Interviewer: The target is an acyl carrier protein from the PVC group of bacteria, possibly a single domain of it: MMTVRCRLQEVFRKVFDDPTLQLTDDLSMANFEDWDSVATVQLVLAAEAEFGVRFSMDEVAGIQSAPKFLALIEGCLS

The starting binder is a nanobody: DVQLQASGGGSVQAGGSLRLSCVASQNIDRYDPMGWYRQVPGSQRERVALIFGSSTRYAGSVEGRFTISRDNAKNSIYLQMNNLKPEDSAVYYCRAWLDKSYWGQGTQVTVSS

Co-folded model of the target and the binder:
Amino acid sequence: MMTVRCRLQEVFRKVFDDPTLQLTDDLSMANFEDWDSVATVQLVLAAEAEFGVRFSMDEVAGIQSAPKFLALIEGCLS
Amino acid sequence: DVQLQASGGGSVQAGGSLRLSCVASQNIDRYDPMGWYRQVPGSQRERVALIFGSSTRYAGSVEGRFTISRDNAKNSIYLQMNNLKPEDSAVYYCRAWLDKSYWGQGTQVTVSS
């Protein structure tokens, strides 16, 4: 079974079309040029499909880094 | 290590109210998910409420009766429990997701008919 982190990493790899992308603690909108507001929407939709969850607009506004996104997903699944 | 200190449990009659508090030992960011869980003997812990930013999520069995809130200045979350029922009797735990998941010690809530 893949971990939640590994599954989210695959979501990022698909959205950014980069099979070597690593979901590091430093990955954020602030330091990853390709992660803009359009990519955020794509990441959210893909994560909703992958994990079977739905995020509110306020939750989406808080998704600005991989660690926060991962924590939110884990909170929704437990 | 982060420590979460839960308090506010006690015994009340059905229809009563209690307010639980959970204080973290270090700063909690607004977008660190935090939540309340409960457990009766012999069962798994079940999620009661989750807060992330200003968004809140509740188990269906408590919606409309329980309210989770956060005070980041005090590194705390709360659970206001109204119209308590015997079915709400459990040990209540707070949880925070930071670099990993942390649990507080439990606080017992007992609701008598």

With both chains numbered sequentially, where do they meet?

Designer: On the target's helical residues from D58 to L77 and nearby loops, including R54 and the terminal S78. The binder contributes all three CDRs, plus framework residues Y37 and R47. Every structure and binding outcome here comes from prediction, not measurement. Each round is compared with the reference, the best design so far.

Interviewer: What does S55D do in CDR2?

Designer: Computed binding goes down sharply. Binder S55 hydrogen-bonds to the target's D58 and E59, whereas the variant has no reliable placement. A carboxylate beside these acids probably repels them.

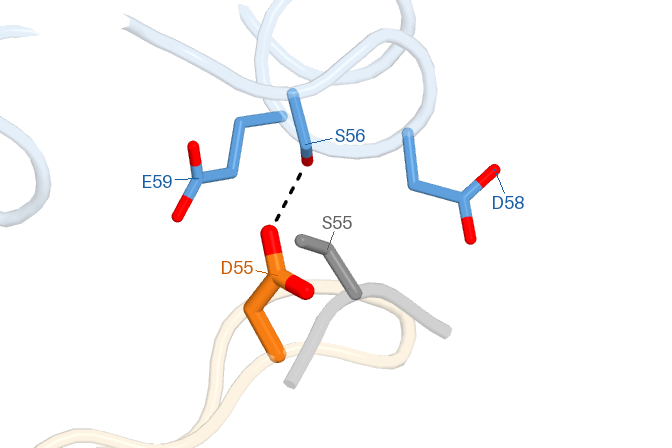
S55D near target S56, D58 and E59, with the old side chain gray, the new one orange and target residues blue. Throughout, dashed lines are the polar contacts of just the one model drawn; only those that persist from model to model count as bonds in the text.

Interviewer: And R30M/S55Y?

Designer: It is predicted to bind far more weakly, with no dependable pose. Methionine cannot keep the salt bridge from CDR1's R30 to target D58, and tyrosine may crowd serine's spot. Either could be responsible.

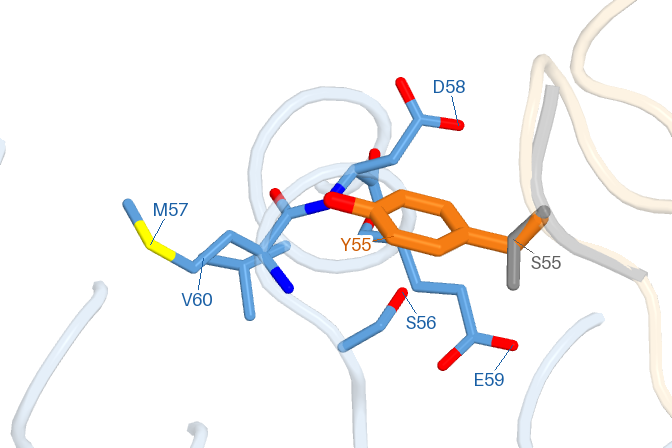
S55Y laid onto the reference pose, beside target residues S56 to V60.

Interviewer: How about S54P/R57L/W97H?

Designer: That is expected to be a much weaker binder, and its placement is uncertain. In CDR2, S54 hydrogen-bonds to target D58, while R57 pairs with target E59, bonds to the backbone of target R54 and rests against C76. CDR3's W97 covers target A71 and G75. All these are disturbed together, so I can't single out a cause.

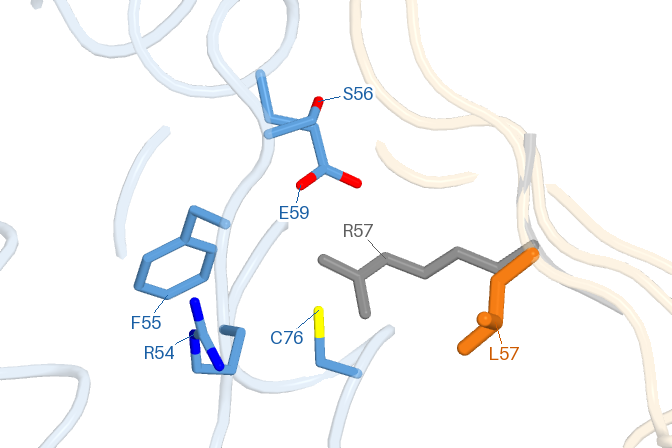
R57L laid onto the reference pose, with target R54, E59 and C76.

Interviewer: What about F52M/G53T, both in CDR2?

Designer: The pair is predicted to be severely damaging, with no clear docking. Binder F52 lies against target E59, G62 and L72, and G53 just grazes D58. Flexible methionine may fill the ring's space poorly, or threonine may strain the loop.

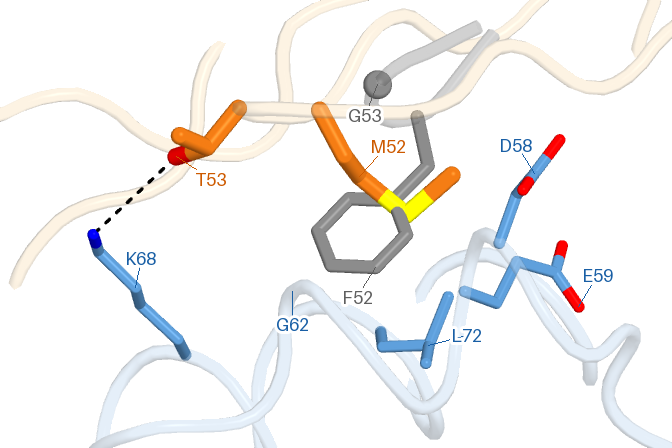
F52M/G53T near target D58, E59, G62 and L72.

Interviewer: And P33S/S55V?

Designer: Computed binding drops steeply, and the pose is unresolved. CDR1's P33 nestles against target A71 and L72, a nonpolar patch that serine may suit less well. Valine also removes binder S55's hydrogen-bonding hydroxyl.

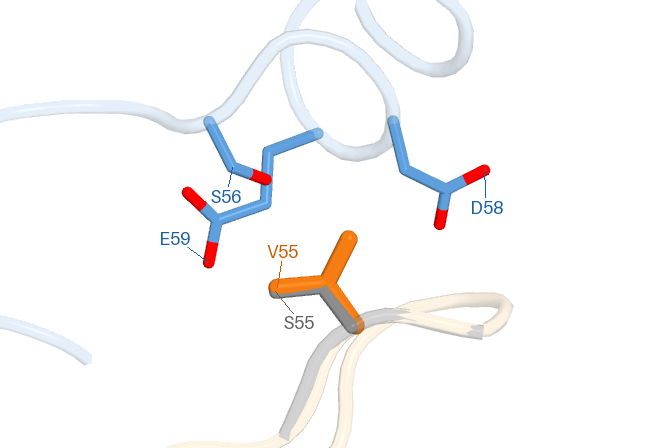
S55V laid onto the reference pose, near target S56, D58 and E59.

Interviewer: What happens with R30K/G53D/W97F?

Designer: It is predicted to bind better and becomes the reference. Binder F97 lies against target E74 and G75, where tryptophan covered A71 and G75, and binder R47 gains contact with C76. K30 gives up arginine's salt bridge to target D58, and neither it nor D53 touches the target steadily. The smaller ring may fit the helix better, but no replacement is isolated.

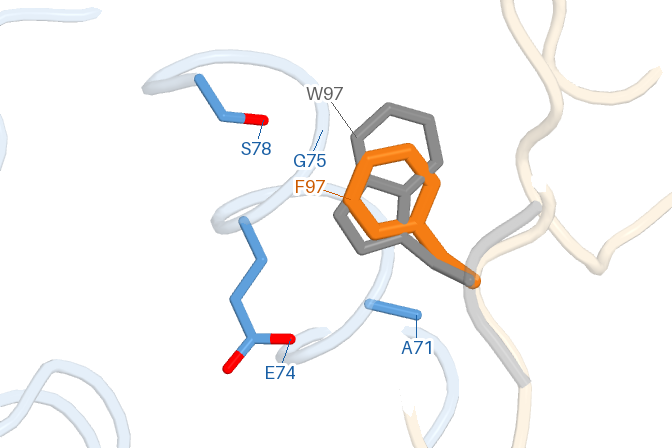
W97F beside target A71, E74, G75 and S78.

Interviewer: What does P33I do alone?

Designer: The design is predicted to bind far worse, with no trustworthy pose. Isoleucine is nonpolar too, so hydrophobicity seems insufficient against target A71 and L72. Proline's compact ring, or its hold on the loop, probably matters.

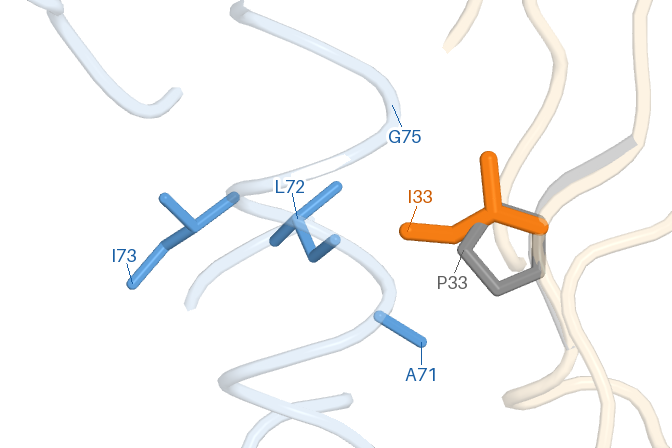
P33I laid onto the reference pose, near target A71, L72 and G75.

Interviewer: And R57L/F97W?

Designer: Computed binding falls a long way, and the placement becomes unreliable. Leucine cannot make binder R57's polar bonds to target E59 and the R54 backbone. Tryptophan replaces the ring against target E74 and G75, but it docked well in the starting design, so I suspect leucine more.

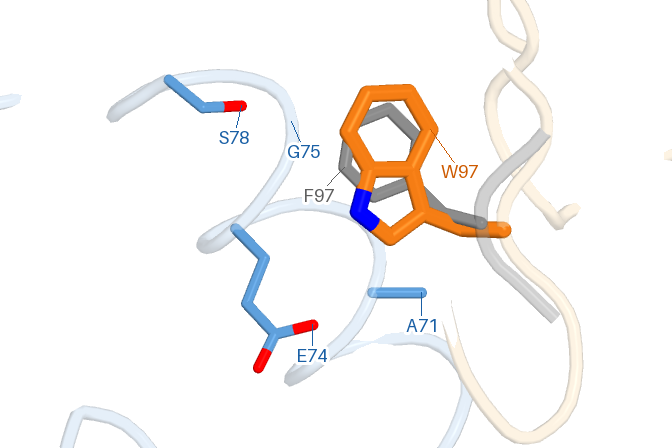
F97W laid onto the reference pose, beside target A71, E74, G75 and S78.

Interviewer: How does R57H compare?

Designer: It is expected to be a far weaker binder, without a settled pose. Histidine is shorter and mostly neutral, so it probably cannot bridge target E59 and the R54 backbone as arginine does.

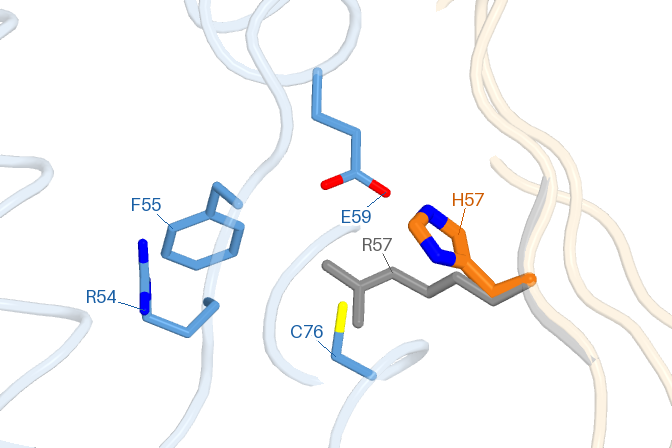
R57H laid onto the reference pose, with target R54, F55, E59 and C76.

Interviewer: And R57Y?

Designer: That is predicted to be very damaging too, again with uncertain docking. Tyrosine might cover target C76, but offers E59 no positive charge. The position appears to need arginine's charge and reach.

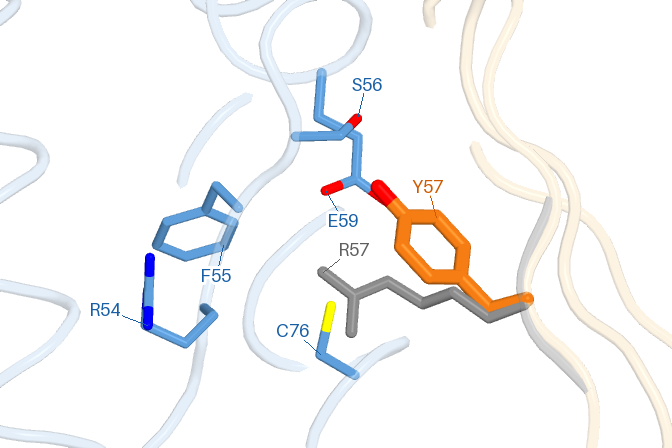
R57Y laid onto the reference pose, near target R54, E59 and C76.

Interviewer: What about Y31Q/P33G in CDR1?

Designer: It is predicted to bind more weakly, and no pose is convincing. Binder Y31 has no steady contact in this reference, while P33 meets target A71 and L72. Glycine removes that surface and may loosen the loop, though glutamine could contribute.

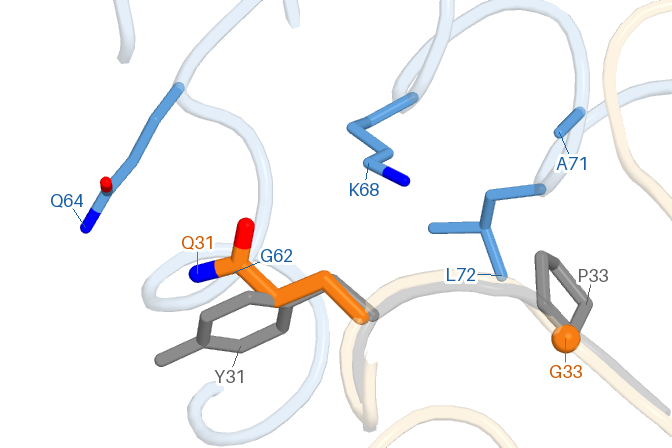
Y31Q/P33G laid onto the reference pose, near target G62, K68, A71 and L72.

Interviewer: And D53S/S55R?

Designer: Computed binding goes down. Binder S55 sat against target D58 and E59. In a different pose, R55 forms a salt bridge with E59 and touches C76, while S53 brushes E59, unlike the aspartate. Those are partners of binder R57 in the reference, so the new bridge may come at the cost of a better arrangement.

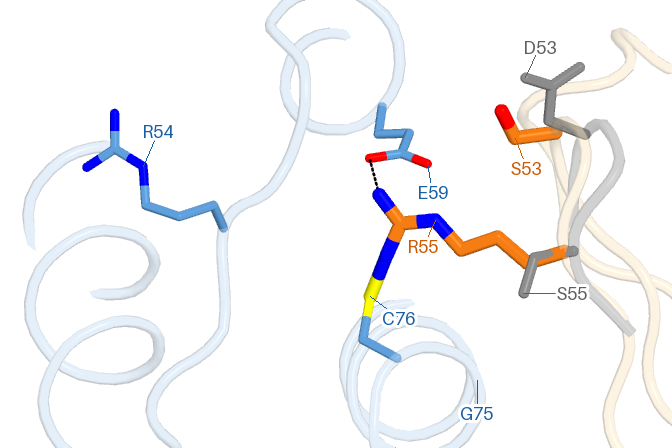
D53S/S55R with the old binder laid onto the new pose, near target R54, E59, G75 and C76.

Interviewer: What comes of D53G/S54P?

Designer: This is predicted to bind more tightly and becomes the reference. Binder P54 leans against target D58, where serine had no steady contact in the outgoing reference. Position 53, glycine again, still has none. Binder D29 regains a salt bridge to target K68, while P33 loses L72 and R47 loses its packing against C76. Proline may steady the loop, and removing aspartate may ease repulsion from the target's acids, but their shares are unknown.

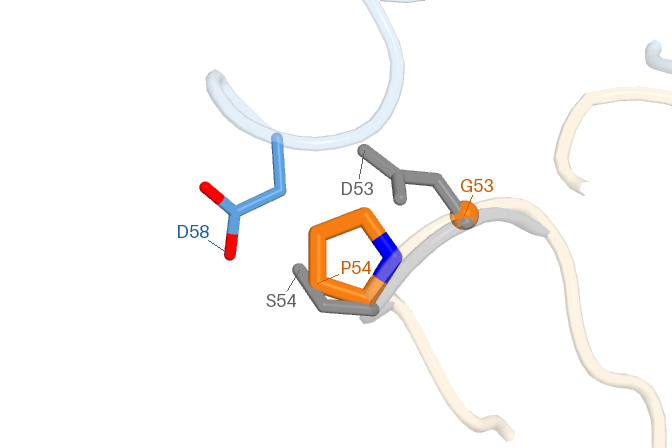
D53G/S54P beside target D58.

Interviewer: How does D29E/S55R fare?

Designer: It is expected to be a much weaker binder, with no credible placement. Glutamate keeps the charge that CDR1's D29 offers target K68, but lengthens the side chain. Arginine replaces binder S55, which hydrogen-bonds to target E59, and may be too large there. The effects aren't separated.

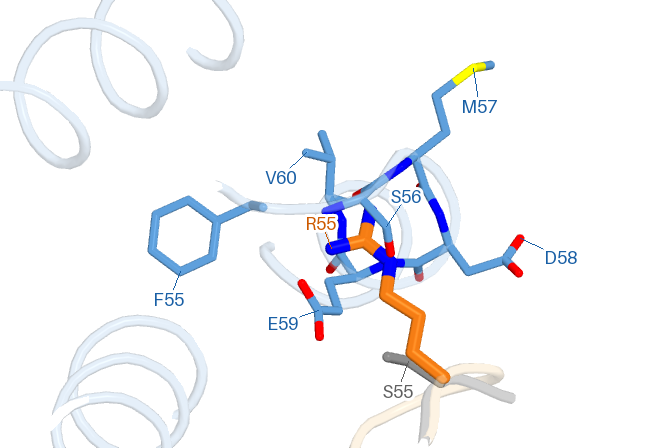
S55R laid onto the reference pose, beside target residues F55 to V60.

Interviewer: And D32W in CDR1?

Designer: Computed binding goes up greatly, making this the reference. Binder D32 formed a salt bridge with target K68. Tryptophan instead spreads across P67, K68 and A71. Binder P33 also recovers target L72, and R57 recovers C76. Burying this surface, probably including lysine's hydrocarbon stem, seems worth more than the charge pair, especially as binder D29 still pairs with K68.

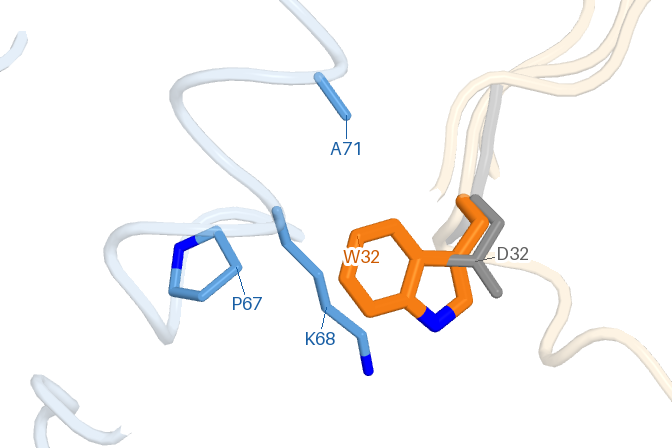
D32W beside target P67, K68 and A71.

Interviewer: What does L50Y do in CDR2?

Designer: It is predicted to bind much worse. Tyrosine touches target G75 as leucine did, while binder R47 gains contact with S78 and P33 loses L72. The larger ring may prop the surfaces apart, though these small contact changes don't fully explain the drop.

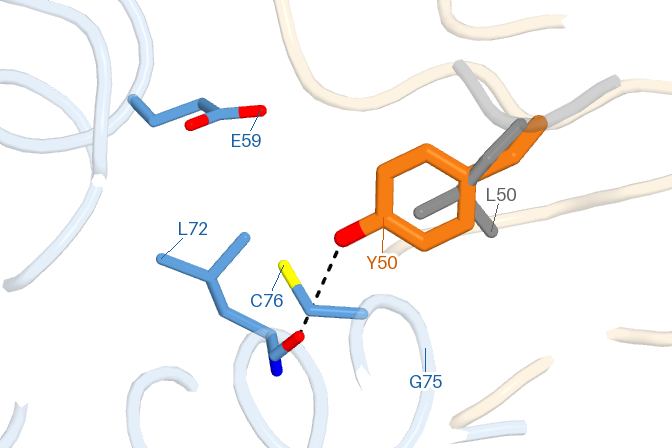
L50Y near target E59, L72, G75 and C76.

Interviewer: Which design comes out best overall?

Designer: The one carrying R30K/D32W/S54P/W97F, which has a confidently modelled interface and is predicted to bind far better than the start: DVQLQASGGGSVQAGGSLRLSCVASQNIDKYWPMGWYRQVPGSQRERVALIFGPSTRYAGSVEGRFTISRDNAKNSIYLQMNNLKPEDSAVYYCRAFLDKSYWGQGTQVTVSS

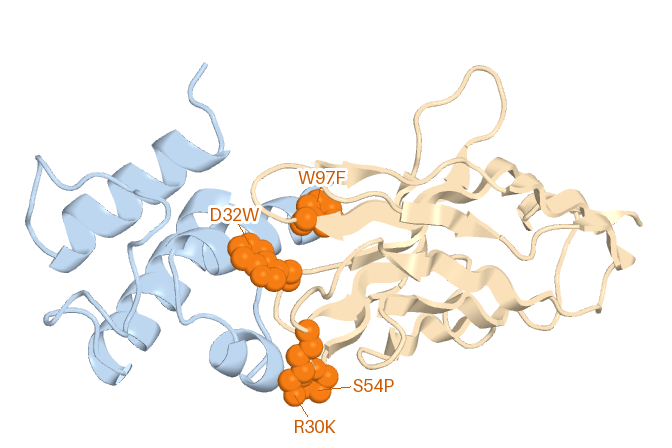
The whole final complex, with the target pale blue, the binder pale orange and side chains that differ from the start as orange spheres.

Interviewer: So what does this target want from a binder?

Designer: The predictions favor nonpolar cover for the target's helix from P67 to G75: a broad aromatic at binder 32, proline at 33 and leucine rather than tyrosine at 50. Binder F52 and F97 extend that cover, although neither was changed alone.

At the target's acidic D58 and E59, they favor long, positive arginine at binder 57 and small, polar serine at 55, with P54 alongside. Around the edges, binder D29 pairs with target K68, while framework Y37 and R47, never varied, hydrogen-bond near the target's C-terminus.

They argue against an acid at binder 55, probably bulk there too, and replacing P33 or R57. A salt bridge is no guarantee of better predicted binding: at binder 32, broad packing is favored over one.